The target was a bacterial cytochrome c, a member of a family of heme proteins that carry electrons. Its site combined a helical patch with neighboring loops, one of them bearing a Pro-Met-Pro-Gly-Phe stretch.

Target sequence: MKLRFNNYTYFSFGIVLFTIFSFQKKTAYDLKASIARGKEVYVAYCLSCHMEPGNGIEGVYPPLAKSDYLMADKKRSIQQVLYGATNEMKVNGKIYNTPMPGFDLTDEQASDVLNYARNSWGNKGGAIKPEEVAAARKK

Starting design, a 64-residue minibinder: DPFVELLLRAFYDYMRNQMKQVLEAAEKGDPKKARELRRRAERNMAKQRRFYFREIIKHLRKKQ

Predicted structure:
């Protein structure tokens, strides 16, 4: 007894797999919703130091607005918001030494607040997804 | 010591912002939100206090 599949059987499987893949593409990450949620997180944890316009205080709290440091490294940004930053840093050519605490944020909250900061005050950055936050956590 | 003053100011500013949010929720007549924000502030106060005082103590030990 021969088990043979005709060309239409293989063609039908290819069409089904292709359409399933196409549906998955339509579930793209909603960056605008993330930014909106991120503003609430920013007000709760970040505003008192970095200020509502994200400008910080020169020589004391670094700016997030148009920050070369913030925009240069997603993983570092994730780790700093979760675990803090205690080392000297240079932001837009200026030195900052004030220790920043980490915050007890969910993966979604950390992604949302960073998406807010990275897309506010003239910044434009690609999405940070909650999965990227999870992957950046220290084990 | 200017570094100690800076860190104490940062801690007070953080806590003042937390209490402002609790008071604003209560003033707007949203007691559920105010209770949520108060509980969050209480959880976070201990963590923030430990961080800032640890950094202050570390700084003072370096000056010895």
């Amino acid at each position: 007894m021969k088990l043979r599949f005709n060309n239409y059987t293989y063609f039908s499987f290819g069409i089904v797999l292709f359409t399933i893949f196409s549906f998955q593409k339509k579930t793209a990450y909603d960056l605008k919703a993330s930014i909106a949620r991120g503003k609430e997180v920013y007000v709760a944890y970040c505003l008192s130091c970095h200020m509502e316009p994200g400008n910080g205080i020169e020589g004391v709290y670094p700016p997030l607005a148009k920050s070369d440091y913030l925009m240069a490294d997603k993983k570092r940004s994730i780790q700093q918001v979760l675990y803090g930053a205690t080392n000297e840093m240079k932001v837009n050519g200026k030195i900052y030494n004030t220790p920043m605490p980490g915050f007890d944020l969910t993966d979604e909250q950390a992604s949302d607040v960073l998406n807010y900061a990275r897309n506010s005050w003239g910044n434009k950055g690609g999405a940070i997804k909650p999965e990227e936050v999870a992957a950046a956590r220290k084990k | 010591d200017p570094f100690v003053e800076l860190l104490l100011r940062a801690f007070y500013d953080y806590m003042r912002n937390q209490m402002k949010q609790v008071l604003e929720a209560a003033e707007k007549g949203d007691p559920k939100k105010a209770r949520e924000l108060r509980r969050r502030a209480e959880r976070n106060m201990a963590k923030q206090r430990r961080f800032y005082f640890r950094e202050i103590i570390k700084h003072l030990r370096k000056k010895q």

The binder's first helix lay along target Val43 to Tyr45, Val60, Thr98 and Pro99, while its second mainly followed the loop from Pro99 to Asp104. All structures and binding effects described here were predicted by computation rather than measured. Each trial made a swap in the parent sequence, meaning the best design up to that point, and was compared with it.

In trial 1, the predicted effect of K47L on binding was about neutral. Binder Lys47, on the second helix, had formed a salt bridge with target Asp104, which leucine only grazed. The charge pair apparently added little, as is common for salt bridges near solvent. Lysine stayed.

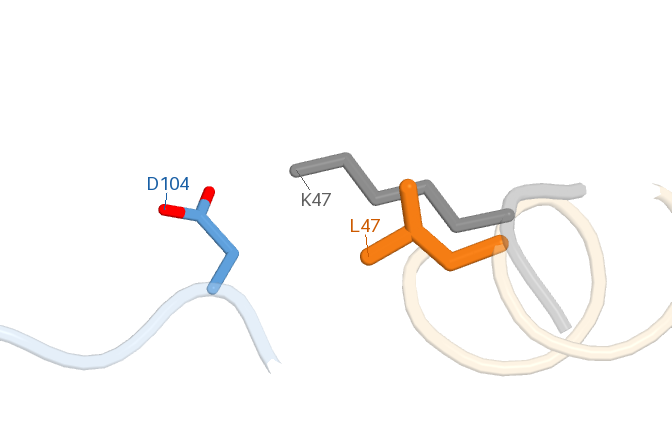
K47L beside target Asp104, with the old side chain in gray, the new one in orange and the target in blue. Each close-up shows one of several predicted models, with close polar atoms joined by dashes; the text follows the consensus of the predictions, so the two can differ.

Following A10L in trial 2, predicted binding was greatly reduced. Binder Ala10, on the first helix, had just brushed target Tyr61, and with leucine the binder could not be placed reliably. The space probably had no room for a larger side chain.

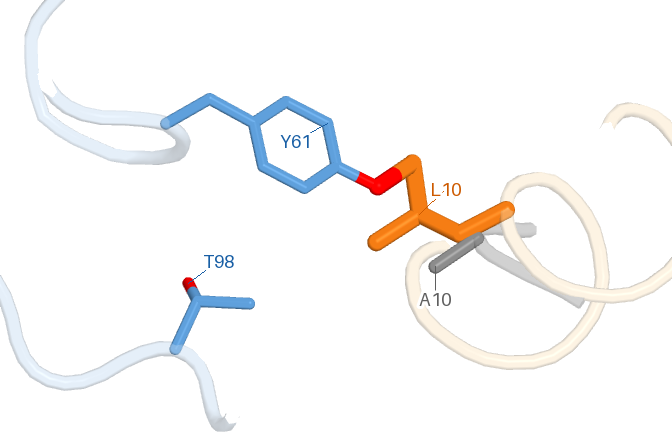
A10L with target Tyr61 and Thr98.

Computed affinity after F51L, in trial 3, fell far below that of the parent sequence. From the second helix, binder Phe51 had rested against target Thr86, Pro99, Met100 and Pro101. The variant's binding mode was uncertain, but leucine plausibly lacked the broad, flat face that suits proline rings.

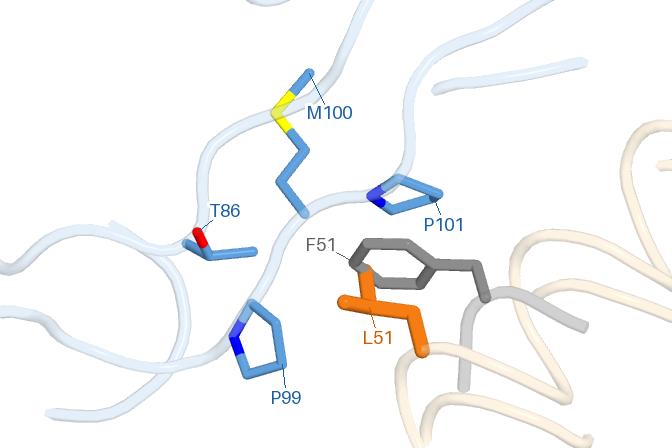
F51L with target Thr86, Pro99, Met100 and Pro101.

Trial 4 concerned F51Y, and modelled binding worsened sharply. Tyrosine kept the ring that had met the target's proline loop, yet no dependable complex emerged. Its hydroxyl may have been crowded, or buried without a partner. Phenylalanine was retained.

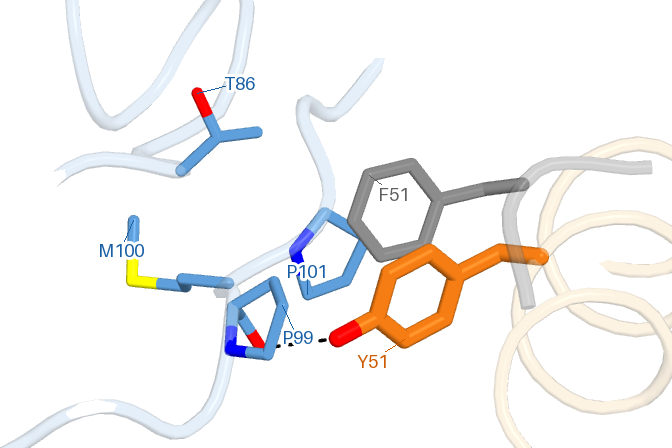
F51Y with target Thr86 and Pro99 to Pro101.

In trial 5, the Q48F variant was predicted to bind more weakly than the parent sequence. Binder Gln48, on the second helix, had touched target Pro101 and Phe103 and hydrogen-bonded to the Gly102 backbone. Phenylalanine kept the packing without the bond, so either that loss or its bulk could have been responsible.

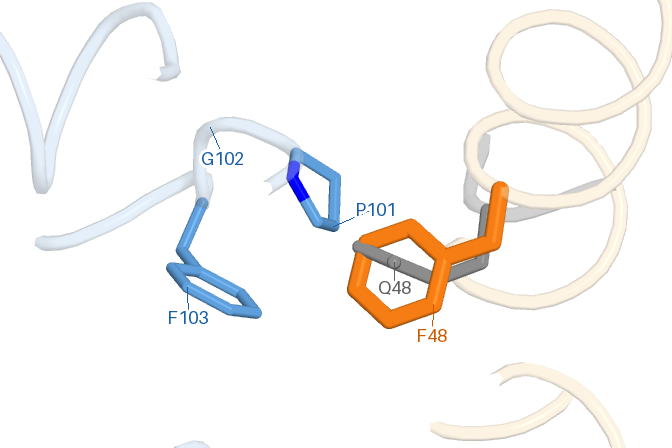
Q48F with target Pro101, Gly102 and Phe103.

Q48I, in trial 6, left predicted binding essentially unchanged and was not adopted. Isoleucine also lay against target Pro101 and Phe103 and gave up the bond to Gly102. This suggested that the bond was dispensable and that phenylalanine had suffered from its size or shape.

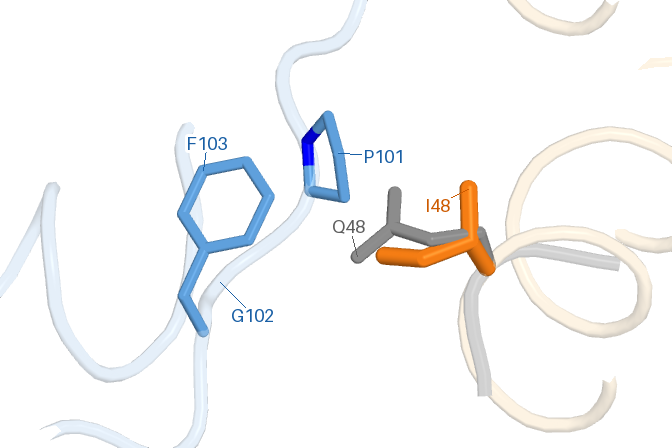
Q48I with target Pro101, Gly102 and Phe103.

The computed effect of F3L in trial 7 was detrimental. Binder Phe3, near the start of the first helix, had leaned on target Pro99, whereas the leucine variant had no well-defined placement. An aromatic ring again seemed the better partner for proline.

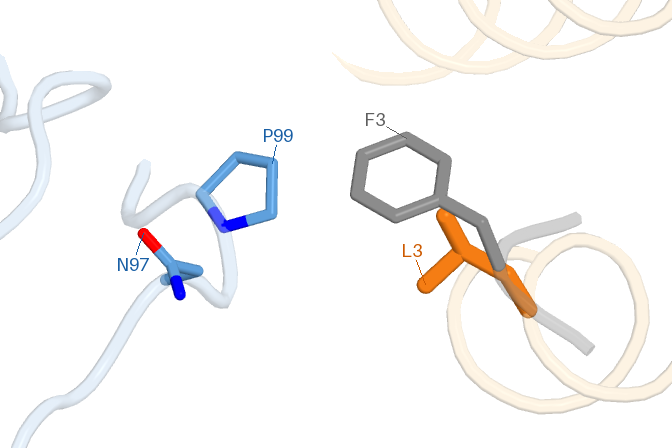
F3L with target Asn97 and Pro99.

Following L6Y in trial 8, expected binding was much reduced. Binder Leu6, on the first helix, had nestled against target Val60 and Thr98. Tyrosine's contacts could not be assigned with confidence, though its long, rigid side chain may have been too large for that spot.

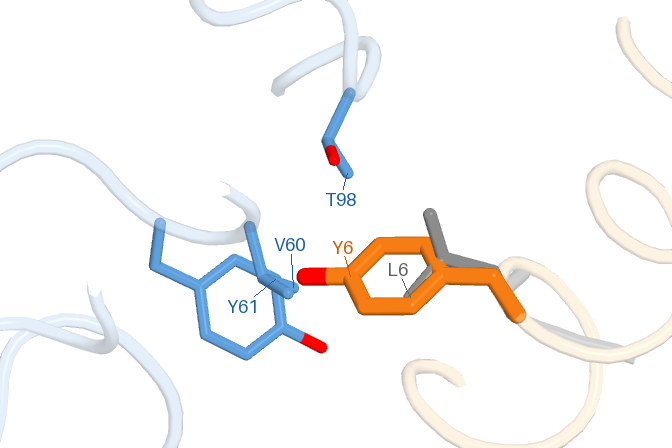
L6Y, laid onto the earlier design's pose, with target Val60, Tyr61 and Thr98.

In trial 9, predicted affinity after F3T decreased steeply, and the bound arrangement was again unresolved. Small, polar threonine presumably covered even less of target Pro99 than leucine had, which would fit its larger penalty. The binder kept Phe3.

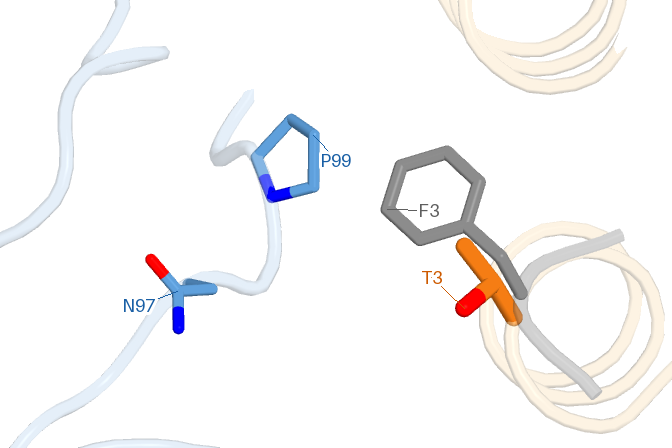
F3T with target Asn97 and Pro99.

The swap in trial 10 was E55L, and computed binding worsened greatly. Binder Glu55, on the second helix, had lain against target Pro99, and the variant gave no trustworthy complex. That contact alone did not explain why a nonpolar replacement fared so poorly.

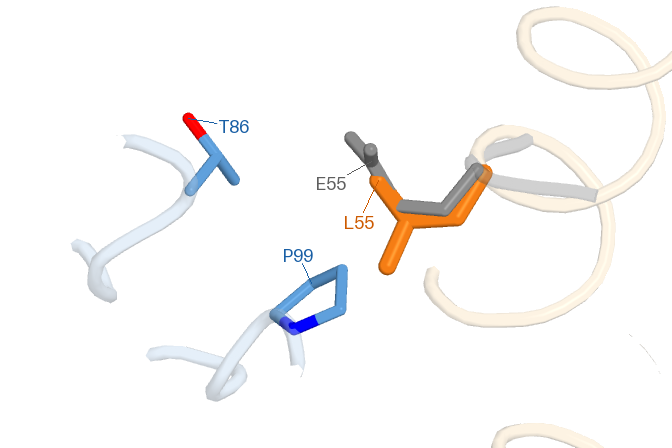
E55L, laid onto the earlier design's pose, with target Thr86 and Pro99.

Against the parent sequence, the E55K variant of trial 11 was predicted to bind more weakly, and its position on the target was uncertain. Binder Glu55 had shown no salt bridge to the target, so the preference may have reflected broader electrostatics or the binder's own fold. Glutamate stayed.

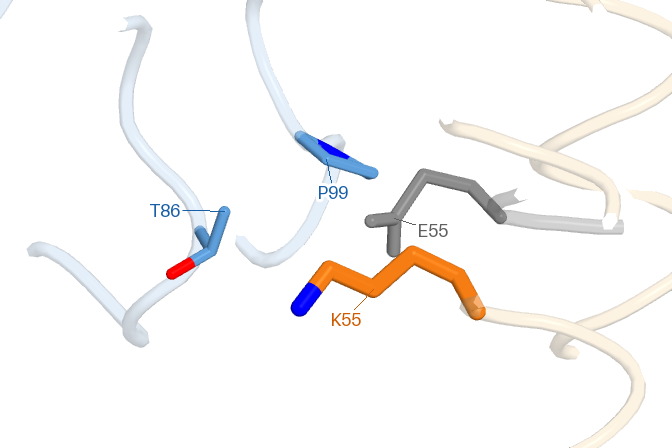
E55K with target Thr86 and Pro99.

A10V, in trial 12, severely weakened modelled binding and left no reliable docking. Even valine seemed too big where binder Ala10 approached target Tyr61, and its branching also suits a helix less well. The starting design remained the parent sequence.

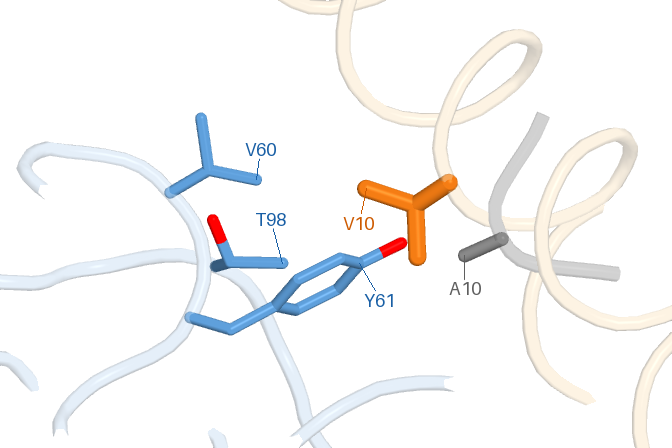
A10V with target Val60, Tyr61 and Thr98.

In trial 13, the predicted effect of R40Q was strongly favorable. Binder Arg40, on the second helix, had only skimmed target Ala44 and Tyr45, whereas glutamine hydrogen-bonded to target Gln109 and the Asp104 backbone. Binder Asn17 also gained a bond to the target's Ala44 backbone, and binder Gln18 and Asn44 settled against target Tyr45. The shorter, neutral amide probably let both helices seat more closely. The swap was carried forward.

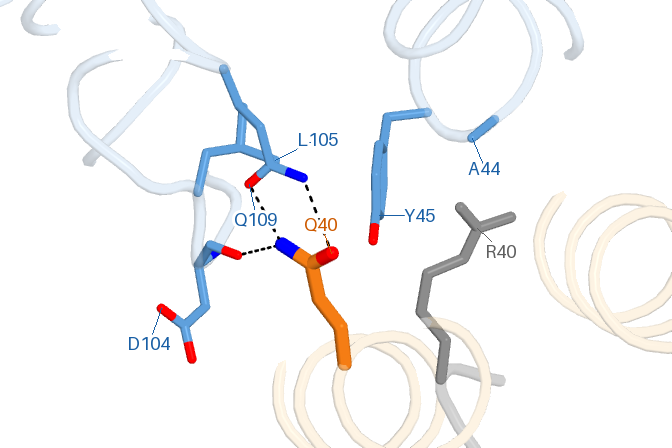
R40Q with target Ala44, Tyr45, Asp104, Leu105 and Gln109.

Following Q48N in trial 14, computed binding was enhanced. Asparagine still touched target Pro101 but, in this model, gave up Phe103 and the Gly102 bond, while binder Asn44 came against target Phe103. A compact residue may have made room for its neighbor, consistent with the penalty for phenylalanine and the tolerance of isoleucine. Q48N joined the parent sequence.

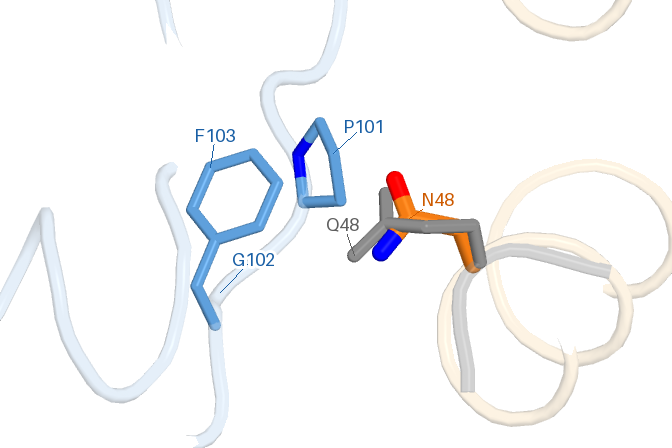
Q48N with target Pro101, Gly102 and Phe103.

Predicted affinity after Y14I, in trial 15, increased. On the first helix, binder Tyr14 had by then contacted target Tyr45 and Phe103, and isoleucine kept only the latter. Binder Leu6 shifted from target Thr98 to Tyr61, and binder Asp13 reached target Ser48. Binder Asn17 and Gln18 lost their bonds to the target's Ala44 backbone, though Asn17 now rested against that residue. Removing the large ring seemed to let the helix resettle, and the swap was kept.

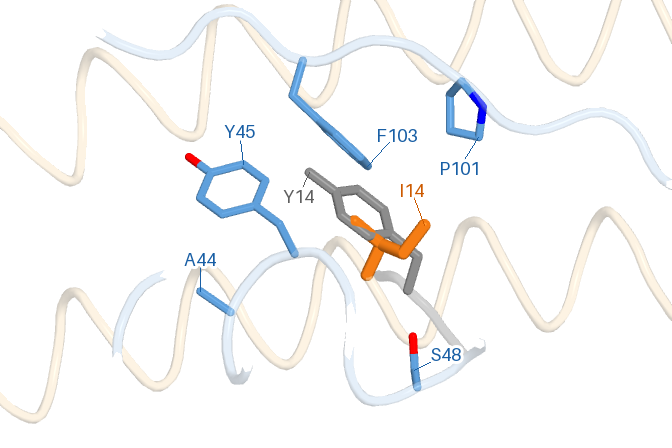
Y14I with target Ala44, Tyr45, Ser48, Pro101 and Phe103.

Trial 16 concerned I14T, and modelled binding roughly held. Threonine retained target Phe103, added Tyr45 and hydrogen-bonded to Ser48. Binder Asp13 lost its contact with that serine, while binder Gln18 and Asn48 met target Ala44 and Pro101, respectively. The cost of burying a hydroxyl may have offset these gains, and isoleucine stayed.

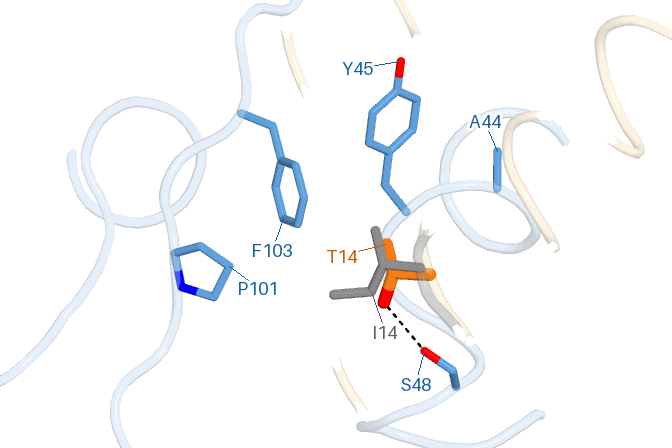
I14T with target Ala44, Tyr45, Ser48, Pro101 and Phe103.

In trial 17, the I14L variant and the parent sequence were predicted to bind about equally. Leucine reached target Tyr45 as well as Phe103, but was not adopted. Being smaller than tyrosine appeared to matter more here than exact shape.

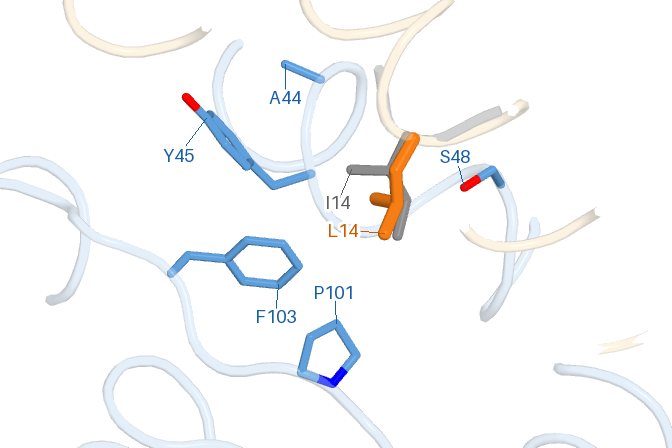
I14L with target Ala44, Tyr45, Ser48, Pro101 and Phe103.

L6I, in trial 18, left expected binding about the same. Isoleucine held target Val60 but lost Tyr61, and a salt bridge appeared between binder Lys33 and target Glu40. The position seemed to accept an aliphatic side chain of similar size. Leucine was retained.

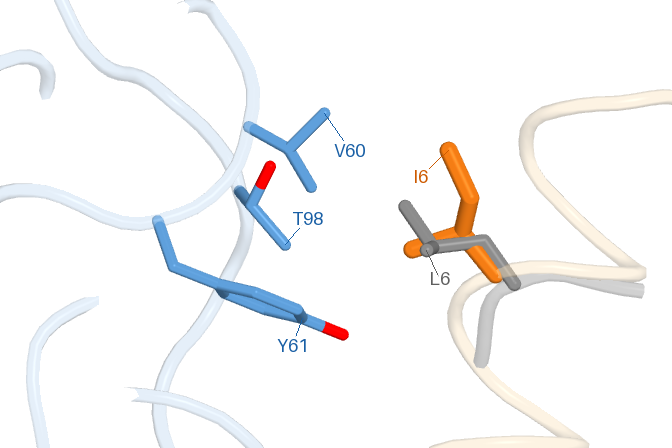
L6I with target Val60, Tyr61 and Thr98.

The best design overall was Y14I+R40Q+Q48N, predicted to bind far better than the start and with a confidently modelled interface.

Final sequence: DPFVELLLRAFYDIMRNQMKQVLEAAEKGDPKKARELRRQAERNMAKNRRFYFREIIKHLRKKQ

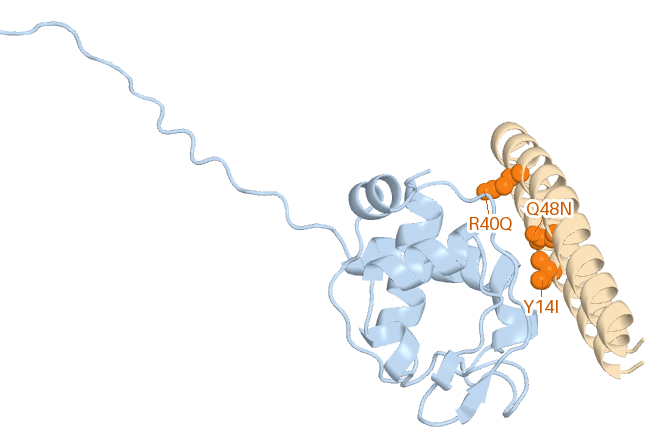
The whole final complex, with the target in pale blue, the binder in pale orange and side chains that differ from the start as orange spheres.

Around the target's Pro99 loop, the predictions favored phenylalanine at binder positions 3 and 51 and glutamate at 55. Beside target Val60 and Tyr61, they favored leucine or isoleucine at 6 and alanine at 10. Near target Pro101 and Phe103, they preferred modest side chains: isoleucine, leucine or threonine at 14, and asparagine at 48. The largest predicted gain came from glutamine at 40, which bonded to target Gln109 and the Asp104 backbone, whereas the starting salt bridge at 47 seemed optional. The choices to avoid, by these predictions, were aromatic bulk at 6, 14 or 48, larger residues at 10, arginine at 40, and replacement of binder Phe3, Phe51 or Glu55.